# A helical minibinder against a Flavobacterium DUF3347 protein

The starting design is an 86-residue minibinder that rests two helices on its target, a DUF3347 domain-containing protein from Flavobacterium.

Target sequence: MKKIILSSMLLAFVMLSCNQKNKEDKISETPVAVKIDAGDTKVEIAEVNADVKASVSTDAIIDAYLKIKNALANDKGKEATAAANDFAKAVAETKTDKISKELLTKYSNITDDAKAQAALIVSNYGKIDQQRMYFAVLSKDITNLIATFGTNKKLFQDYCPMYNEGKSGYWISEMKAIRNPYYGSEMLECGGMIKEIK

Starting design: MDILNPKTIEEAREVAEDQRKRFAPLSQRFAHLKVAGAADPEEFEIFLEAGMAYREARKMVLRGEEPDEELRRLIRRFEEAYPELV

The two are predicted to dock like this:
Amino acid sequence: MKKIILSSMLLAFVMLSCNQKNKEDKISETPVAVKIDAGDTKVEIAEVNADVKASVSTDAIIDAYLKIKNALANDKGKEATAAANDFAKAVAETKTDKISKELLTKYSNITDDAKAQAALIVSNYGKIDQQRMYFAVLSKDITNLIATFGTNKKLFQDYCPMYNEGKSGYWISEMKAIRNPYYGSEMLECGGMIKEIK
Amino acid sequence: MDILNPKTIEEAREVAEDQRKRFAPLSQRFAHLKVAGAADPEEFEIFLEAGMAYREARKMVLRGEEPDEELRRLIRRFEEAYPELV
């Protein structure tokens, strides 16, 4: 019986009228204007609809991202530059013809920004701390890509509370062990796994 | 061993490894607390200051340099707040 549908719509209307105001949650840390703000917004990774997941393979993009991560964790800025060039290629070679019109703009916004961050990693060859700043934004893009389109890889979302005053120290890893790409050997084990992605 | 005044290259290497080990479990704990919205602001500030101070002190020690008085003060403040980790 499907009479519940009507009740659900009425409840949704009531919920709309009572929002707003999430006052108990945030005292809005007014986000200061930081150009490479990876954000301190909590990113949730929920189950992705099977048809959306089937519409694009994120595997090559994620694999290229992971090479950048591992290069930075090993203090290898030159290798991070090479991996960031490969990342741009992985984006360009990913087929998007099955992505719905509804989601194509979101896909393009995510991957266009991700390519821009990878390009900034490349142009900051020799400046590993700058490369790591752009990697923080790239990690947010990859998290959003996975949250929107899913993955078939077993991955972990990690977080280091020391980086950028706790604001942007997120990354995605293929390893359970913590190998911090923001600090490398200086604080290689800084952080913890905050989410398992299946 | 005095983590701020190693006398040999081997002691400096040991100090650097010890500094790394001191913060790993605490950083994991604060990662979970921050994500849960449960980190005490004063404790988190002490953690951040100590982490930066240990990172800088480690770099100085590995170069054969003695950490300055400000870094020693920040590290002491952390050790007083978390004596079970020292």

The binder's helix 1 runs from the target's loop at Met187 and Glu189 to its strand residues Tyr159, Met193 and Ile194. Helix 2 covers the target's Pro161 and Met162 with hydrophobic side chains and forms a salt bridge to its Glu186.

Every structure and every change in binding described here is computed, and none is measured. Each trial mutates the binder and is compared with the parent sequence, meaning the best design so far.

## The middle of the interface

Q: Trial 1 combines S27F and R55I. The binder's Ser27 touches the target's Cys190 and hydrogen-bonds to the Gly191 backbone, while Arg55 lies against Tyr183 and forms the salt bridge with Glu186. What happens when both become hydrophobic?

A: Predicted affinity decreases, so the parent sequence stays. The binder shifts, Phe27 spreads across the target's Met162, Met187 and Glu189 to Gly191, and Ile55 touches Tyr183, Glu186 and Met187. The added packing may not repay the lost polar bonds, even with the binder's Lys59 now pairing with Glu186.

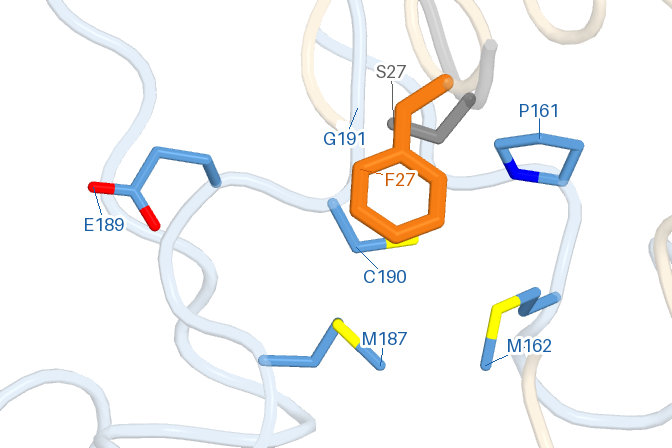
S27F near the target's Met162, Met187 and Cys190, with the old side chain in gray, the new one in orange and target residues in blue. Here and below, any dashes link polar atoms that lie close in one sampled model; the text counts only contacts that most of the models share.

Q: Trial 2 pairs S27H with F44Y. Ser27 sits at the target's Cys190 and Gly191, and the binder's Phe44 rests on Pro161. How do two polar rings fare?

A: The pair is predicted to be harmless but no better, and is not kept. In a shifted pose, His27 touches Cys190 without the Gly191 bond, while Tyr44 hydrogen-bonds to the target backbone at Pro161 and Glu165. Gains and losses may cancel.

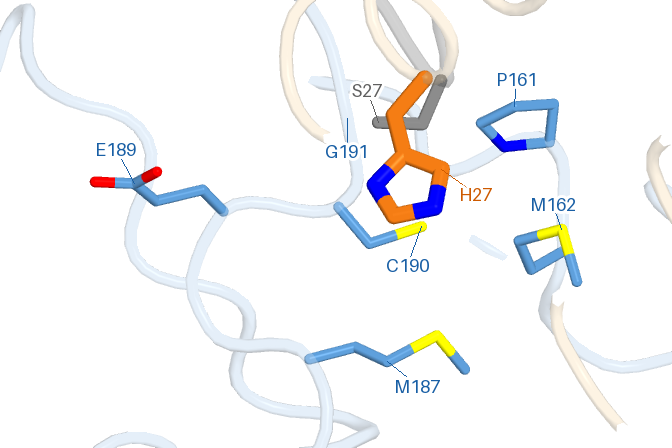
S27H by the target's Cys190 and Gly191, with the old binder laid onto the new pose.

Q: Trial 3 makes S27A and R55H, removing the hydroxyl that bonds to the target's Gly191 and the arginine that pairs with Glu186. What do smaller side chains do here?

A: This variant underperforms in silico and is dropped. The pose moves, Ala27 still touches the target's Cys190, and His55 contacts Tyr183 and hydrogen-bonds to Glu186. A mostly neutral histidine is probably a poor substitute for arginine beside an acid, though either mutation could be responsible.

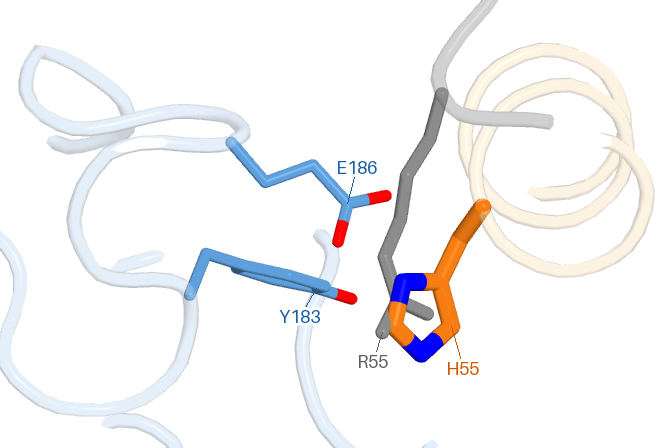
R55H with the target's Tyr183 and Glu186.

Q: Trial 4 introduces A31N and R58L. The binder's Ala31 nestles against the target's Tyr159 and Pro161, whereas Arg58 only grazes Ser185 and Glu186. What is the result?

A: It ranks far lower, and the parent sequence stands. The model cannot place this binder with confidence, so there are no new contacts to read. A larger, polar asparagine might not fit where the alanine's methyl sits, but R58L could also contribute.

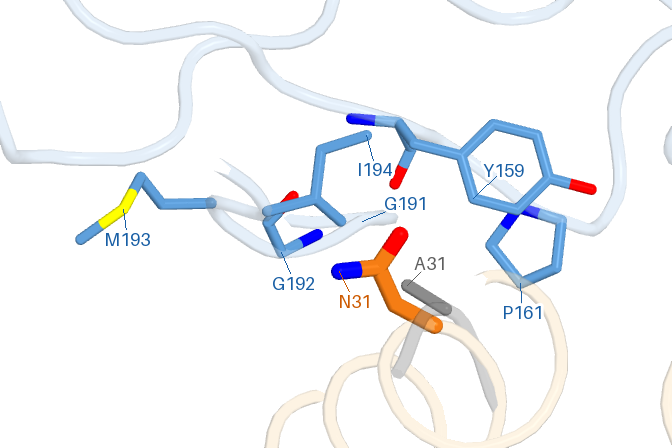
A31N near the target's Tyr159 and Pro161, with the variant laid onto the earlier design's pose.

## The end of helix 1 and the target's strands

Q: Trial 5 tests Q28F with H32N. The binder's Gln28 lies over the target's Gly192, and His32 hydrogen-bonds to the backbone of Met193. How does the strand respond?

A: The mutations are expected to hurt and are left behind. With the binder repositioned, Phe28 still covers Gly192, but Asn32 hardly reaches Met193 or Ile194. Losing the backbone hydrogen bond is a plausible cause, though it is not tested alone.

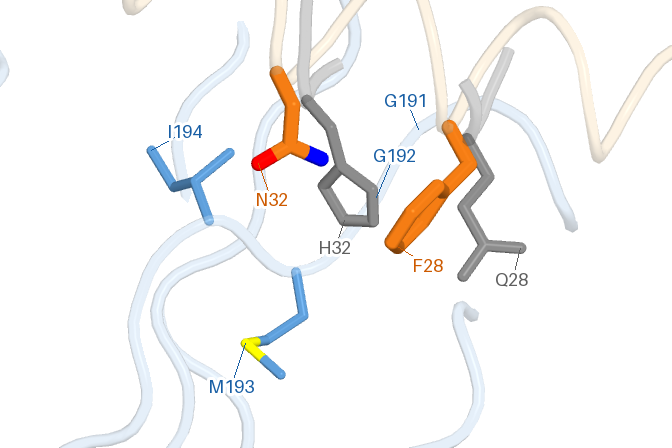
Q28F and H32N beside the target's Gly192, Met193 and Ile194.

Q: Trial 6 is the single mutation V35F. The binder's Val35 contacts the target's Tyr159 and Ile194. What does an aromatic ring do there?

A: Predicted affinity increases, and V35F enters the parent sequence. Phe35 keeps those neighbors, adds the target's Tyr170 and Lys42, and hydrogen-bonds to Lys42 through its own backbone. The binder also shifts, bringing His32 against Ile194. The benefit could come from the wider hydrophobic contact or from the new seating.

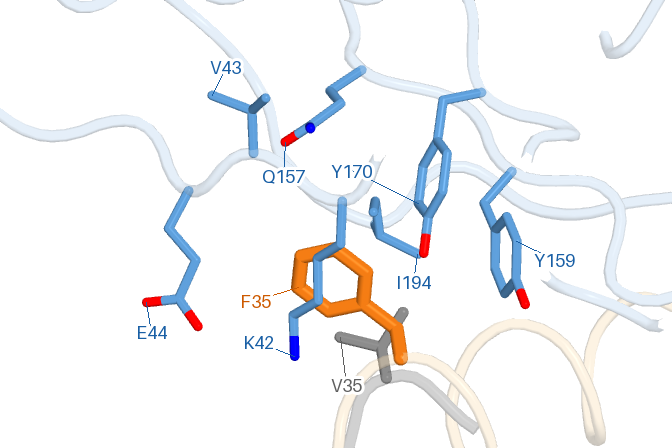
V35F among the target's Lys42, Tyr159, Tyr170 and Ile194.

Q: Trial 7 applies F35M and F47I. Phe35 occupies the patch around the target's Tyr159, and the binder's Phe47 covers Pro161 and Met162. Can nonaromatic side chains do the same jobs?

A: The variant underperforms badly in silico and is discarded. The binder slides, Met35 ends up against the target's Tyr159, Pro161 and Gly192, and Ile47 scarcely meets Met162. His32 also loses its hold on the strand. Changing both hydrophobic anchors seems to unseat helix 1, though their shares cannot be separated.

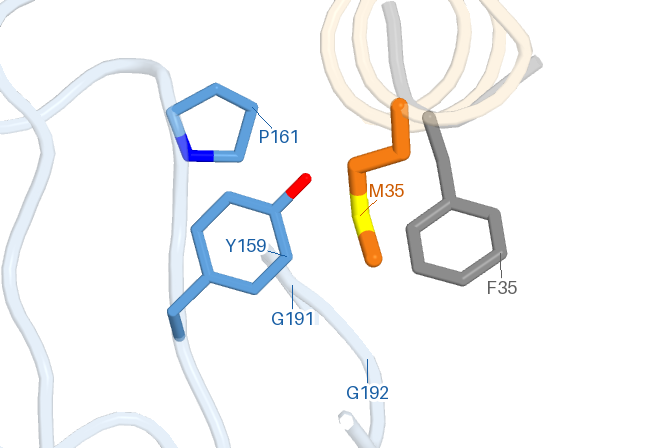
F35M near the target's Tyr159, Pro161 and Gly192, with the old binder laid onto the new pose.

## Around the target's Glu186

Q: Trial 8 makes K59Y. The binder's Lys59 leans on the target's Glu186. How does tyrosine compare?

A: It ranks lower, so lysine stays. Tyr59 both touches Glu186 and hydrogen-bonds to it, so the contacts alone do not explain the drop. A positive charge near this acid may be worth more than a neutral hydrogen bond.

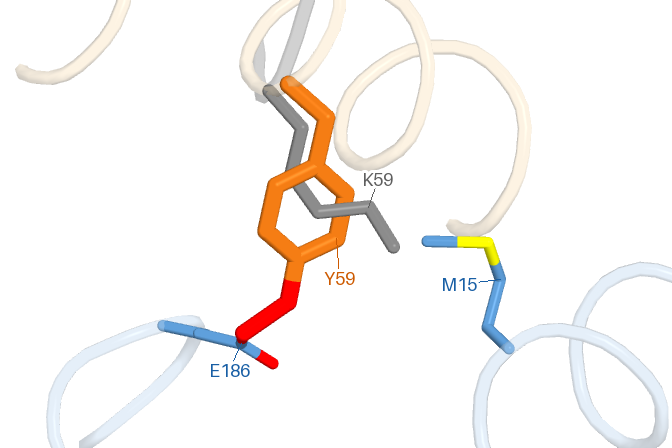
K59Y with the target's Glu186 and Met15, with the old binder laid onto the new pose.

Q: Trial 9 makes R55Y. In the parent sequence, Arg55 lies along the target's Tyr183 and Met187 and forms a salt bridge with Glu186. What does tyrosine do at this position?

A: R55Y is predicted to be harmful and is not adopted. Tyr55 contacts Met187 and hydrogen-bonds to Glu186, but loses the salt bridge and the Tyr183 contact. This single mutation suggests that arginine's charge and reach matter, which also fits trials 1 and 3.

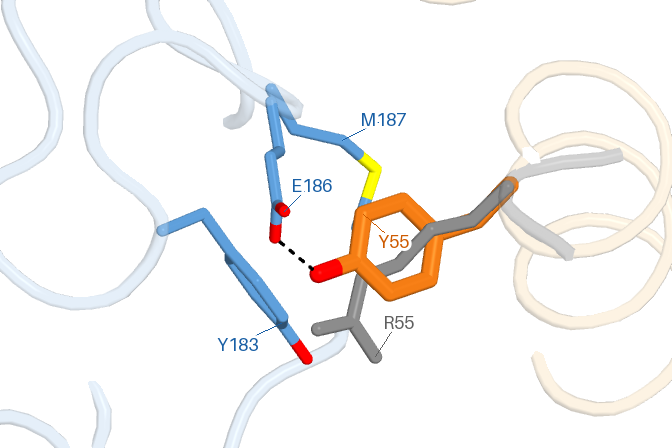
R55Y by the target's Tyr183, Glu186 and Met187, with the old binder laid onto the new pose.

## The interface rim and the binder's third helix

Q: Trial 10 combines A81L, in helix 3, with E84Q, in the loop after it. Neither binder residue has a lasting contact with the target. Do they matter?

A: The pair outperforms the parent sequence in silico, and both mutations are carried forward. Leu81 and Gln84 also stay clear of the target, and the only new contact is between the binder's Arg20 and the target's Met187. The contacts do not really explain the gain, which may be indirect and cannot be assigned to either mutation.

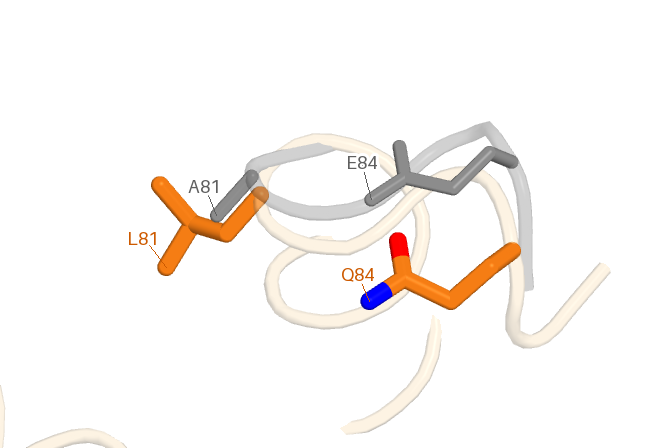
A81L and E84Q, with the old binder laid onto the new pose and no target residue close enough to draw.

Q: Trial 11 tries A31L and A36Y. The binder's Ala31 now touches the target's Tyr159, Pro161 and Gly191, while Ala36 has no regular partner. What does extra bulk do?

A: Predicted affinity decreases sharply, and both alanines stay. No reliable pose emerges. Since Ala31 is closely surrounded, crowding by leucine is the likelier explanation, although Tyr36 cannot be ruled out.

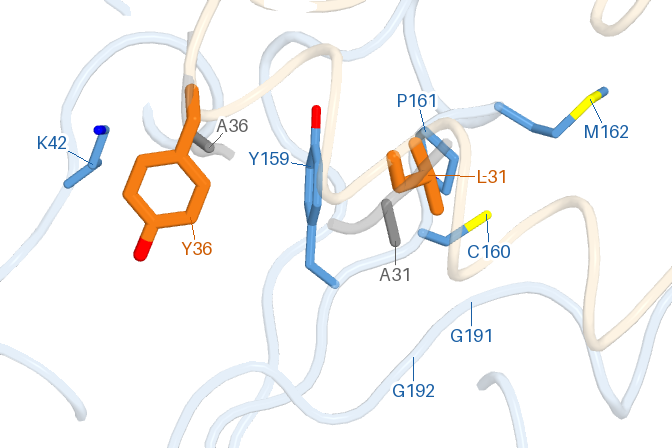
A31L and A36Y near the target's Lys42, Tyr159 and Pro161, with the variant laid onto the earlier design's pose.

Q: Trial 12 is K59R, replacing the binder lysine that rests against the target's Glu186. Does the kind of positive side chain matter?

A: The ranking is about the same, and the parent sequence is retained. Arg59 forms a salt bridge with Glu186, while the binder's Arg55 loses touch with Met187. Together with K59Y, this suggests that either positive residue will serve.

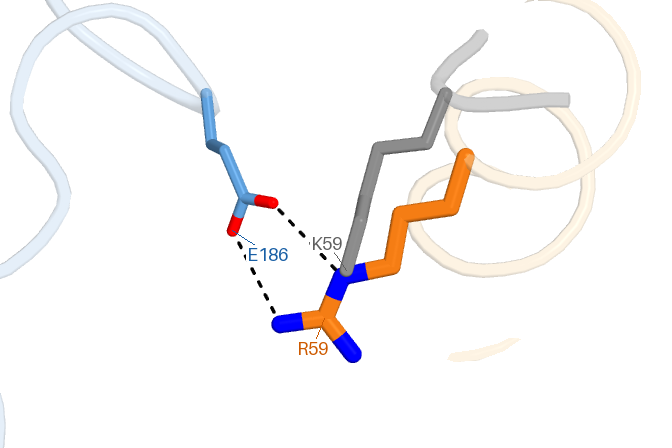
K59R beside the target's Glu186.

Q: Trial 13 introduces R20P and A31P. The binder's Arg20 contacts the target's Met187 and pairs with Glu189, and Ala31 faces Tyr159, Pro161 and Gly191. How does helix 1 take two prolines?

A: They are expected to hurt severely and are dropped. The model finds no trustworthy placement for the binder. Proline lacks the backbone hydrogen that a helix uses for bonding, so helix 1 may distort, besides losing its salt bridge.

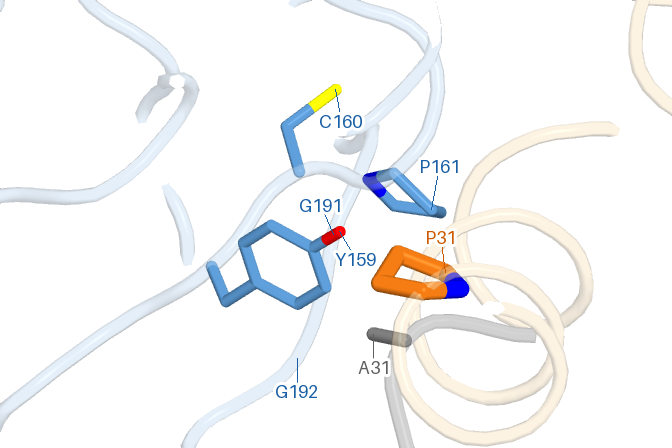
A31P near the target's Tyr159, Pro161 and Gly191, with the variant laid onto the earlier design's pose.

Q: Trial 14 makes L74V in the binder's helix 3, where Leu74 has no consistent target contact. What does a shorter side chain change?

A: The mutation is predicted to be harmless, with no gain that would earn it a place. Val74 makes no steady contact either, which probably explains the indifference, although the binder's Phe23 slips off the target's Met187.

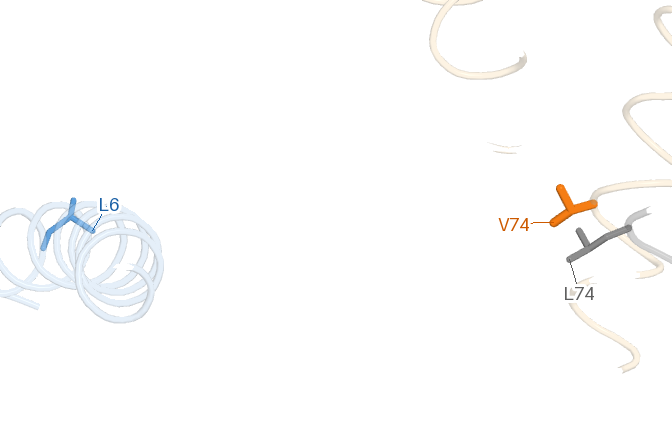
L74V with the target's Leu6.

## Along the face of helix 1

Q: Trial 15 pairs F23L with S27D. The binder's Phe23 sits on the target's Met162 and Met187, and Ser27 touches Cys190 and bonds to the Gly191 backbone. What follows?

A: Predicted affinity is essentially unchanged, so the parent sequence remains. Leu23 has no stable contact, and Asp27 touches Cys190 and Gly191 without the hydrogen bond. The binder's Tyr54 picks up Met187, perhaps compensating. As in trial 2, the Ser27 bond looks dispensable.

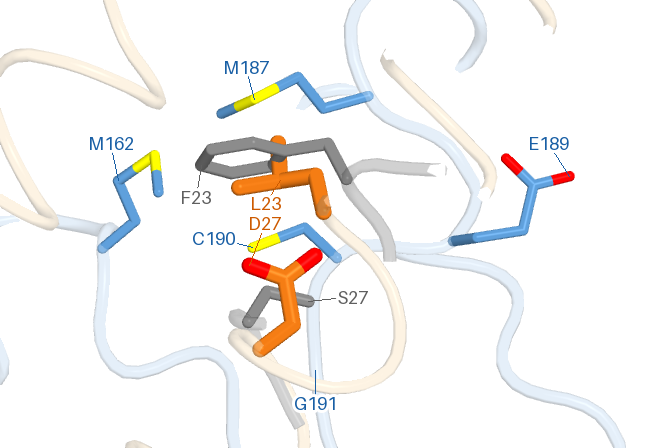
S27D and F23L near the target's Met162, Met187, Cys190 and Gly191.

Q: Trial 16 is R20D alone. The binder's Arg20 lies against the target's Met187 and forms a salt bridge with Glu189. What does reversing the charge do?

A: The variant ranks lower, and arginine is kept. Asp20 only brushes Met187, and the salt bridge is gone. A short acid probably both packs less well and repels Glu189.

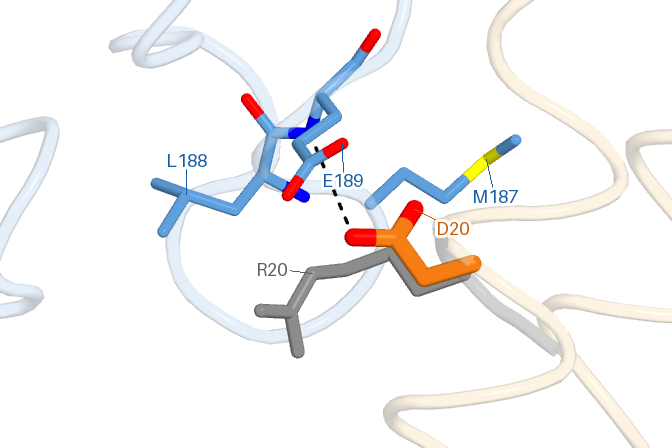
R20D by the target's Met187, Leu188 and Glu189, with the old binder laid onto the new pose.

Q: Trial 17 combines F30L and A31M. The binder's Phe30 rests on the target's Pro161, next to Ala31 with its Tyr159, Pro161 and Gly191 contacts. Can bulk move from one position to the next?

A: The change is predicted to be very harmful and is not kept. In a shifted pose, Leu30 loses Pro161, and Met31 meets Pro161, Cys190 and Gly191 but not Tyr159. The binder's His32 and Phe35 lose their hydrogen bonds to Met193 and Lys42. Methionine may pry the helix away, though F30L could share the blame.

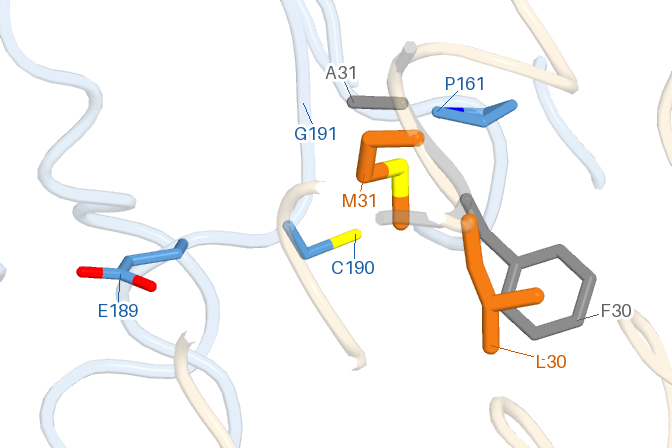
A31M and F30L near the target's Pro161, Cys190 and Gly191, with the old binder laid onto the new pose.

Q: Trial 18 makes F35V, restoring the starting residue where Phe35 contacts the target's Lys42, Tyr159, Tyr170 and Ile194. How does valine fare in this background?

A: It ranks about level with the parent sequence, which keeps Phe35. Val35 gives up Tyr170 but retains the other contacts, including the backbone hydrogen bond to Lys42. The gain in trial 6 may therefore owe more to the seating than to the ring, with Leu81 and Gln84 possibly now supporting that seating.

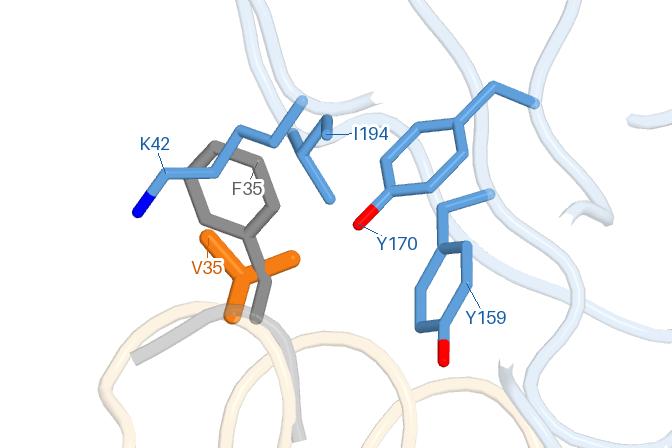
F35V with the target's Lys42, Tyr159, Tyr170 and Ile194.

## The complete interface

The best design carries V35F, A81L and E84Q. It far outperforms the starting design in silico, and its interface is modelled with confidence.

Final design: MDILNPKTIEEAREVAEDQRKRFAPLSQRFAHLKFAGAADPEEFEIFLEAGMAYREARKMVLRGEEPDEELRRLIRRFEELYPQLV

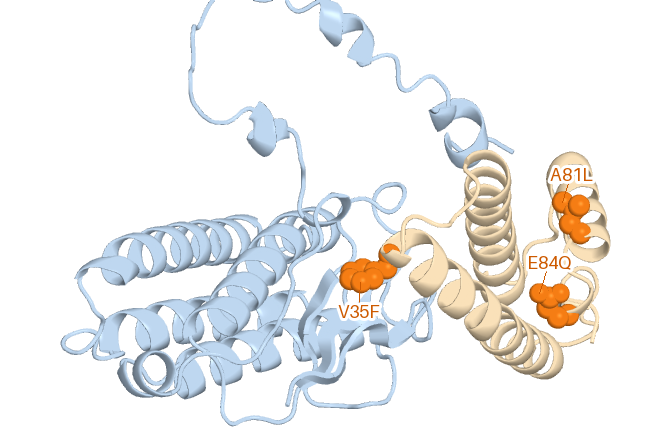
The whole final complex, with the target in pale blue, the binder in pale orange and side chains that differ from the start as orange spheres.

## What this target wants

The predictions favor a hydrophobic center over the target's Tyr159, Pro161 and Met162, supplied by the binder's Phe30, Ala31, Phe44, Phe47 and Leu48. Position 31 appears to need a small side chain, since every replacement comes with a large predicted loss, though always alongside a second mutation. Shrinking Phe30 or Phe47 looks risky, with the same caveat.

At the target's strands, the predictions favor phenylalanine at binder position 35, with valine comparable in the final background, and keeping His32 bonded to the Met193 backbone. At the acidic loop, they favor positive charge: the binder's Arg20 for the target's Glu189, and Arg55 plus lysine or arginine at 59 for Glu186. Binder positions 23, 27 and 74 look more forgiving, while Leu81 and Gln84 are favored as a pair for reasons that remain unclear.

The changes to avoid, by these predictions, are bulk at position 31, prolines in helix 1, and neutral or acidic replacements for the positive residues facing the target's glutamates.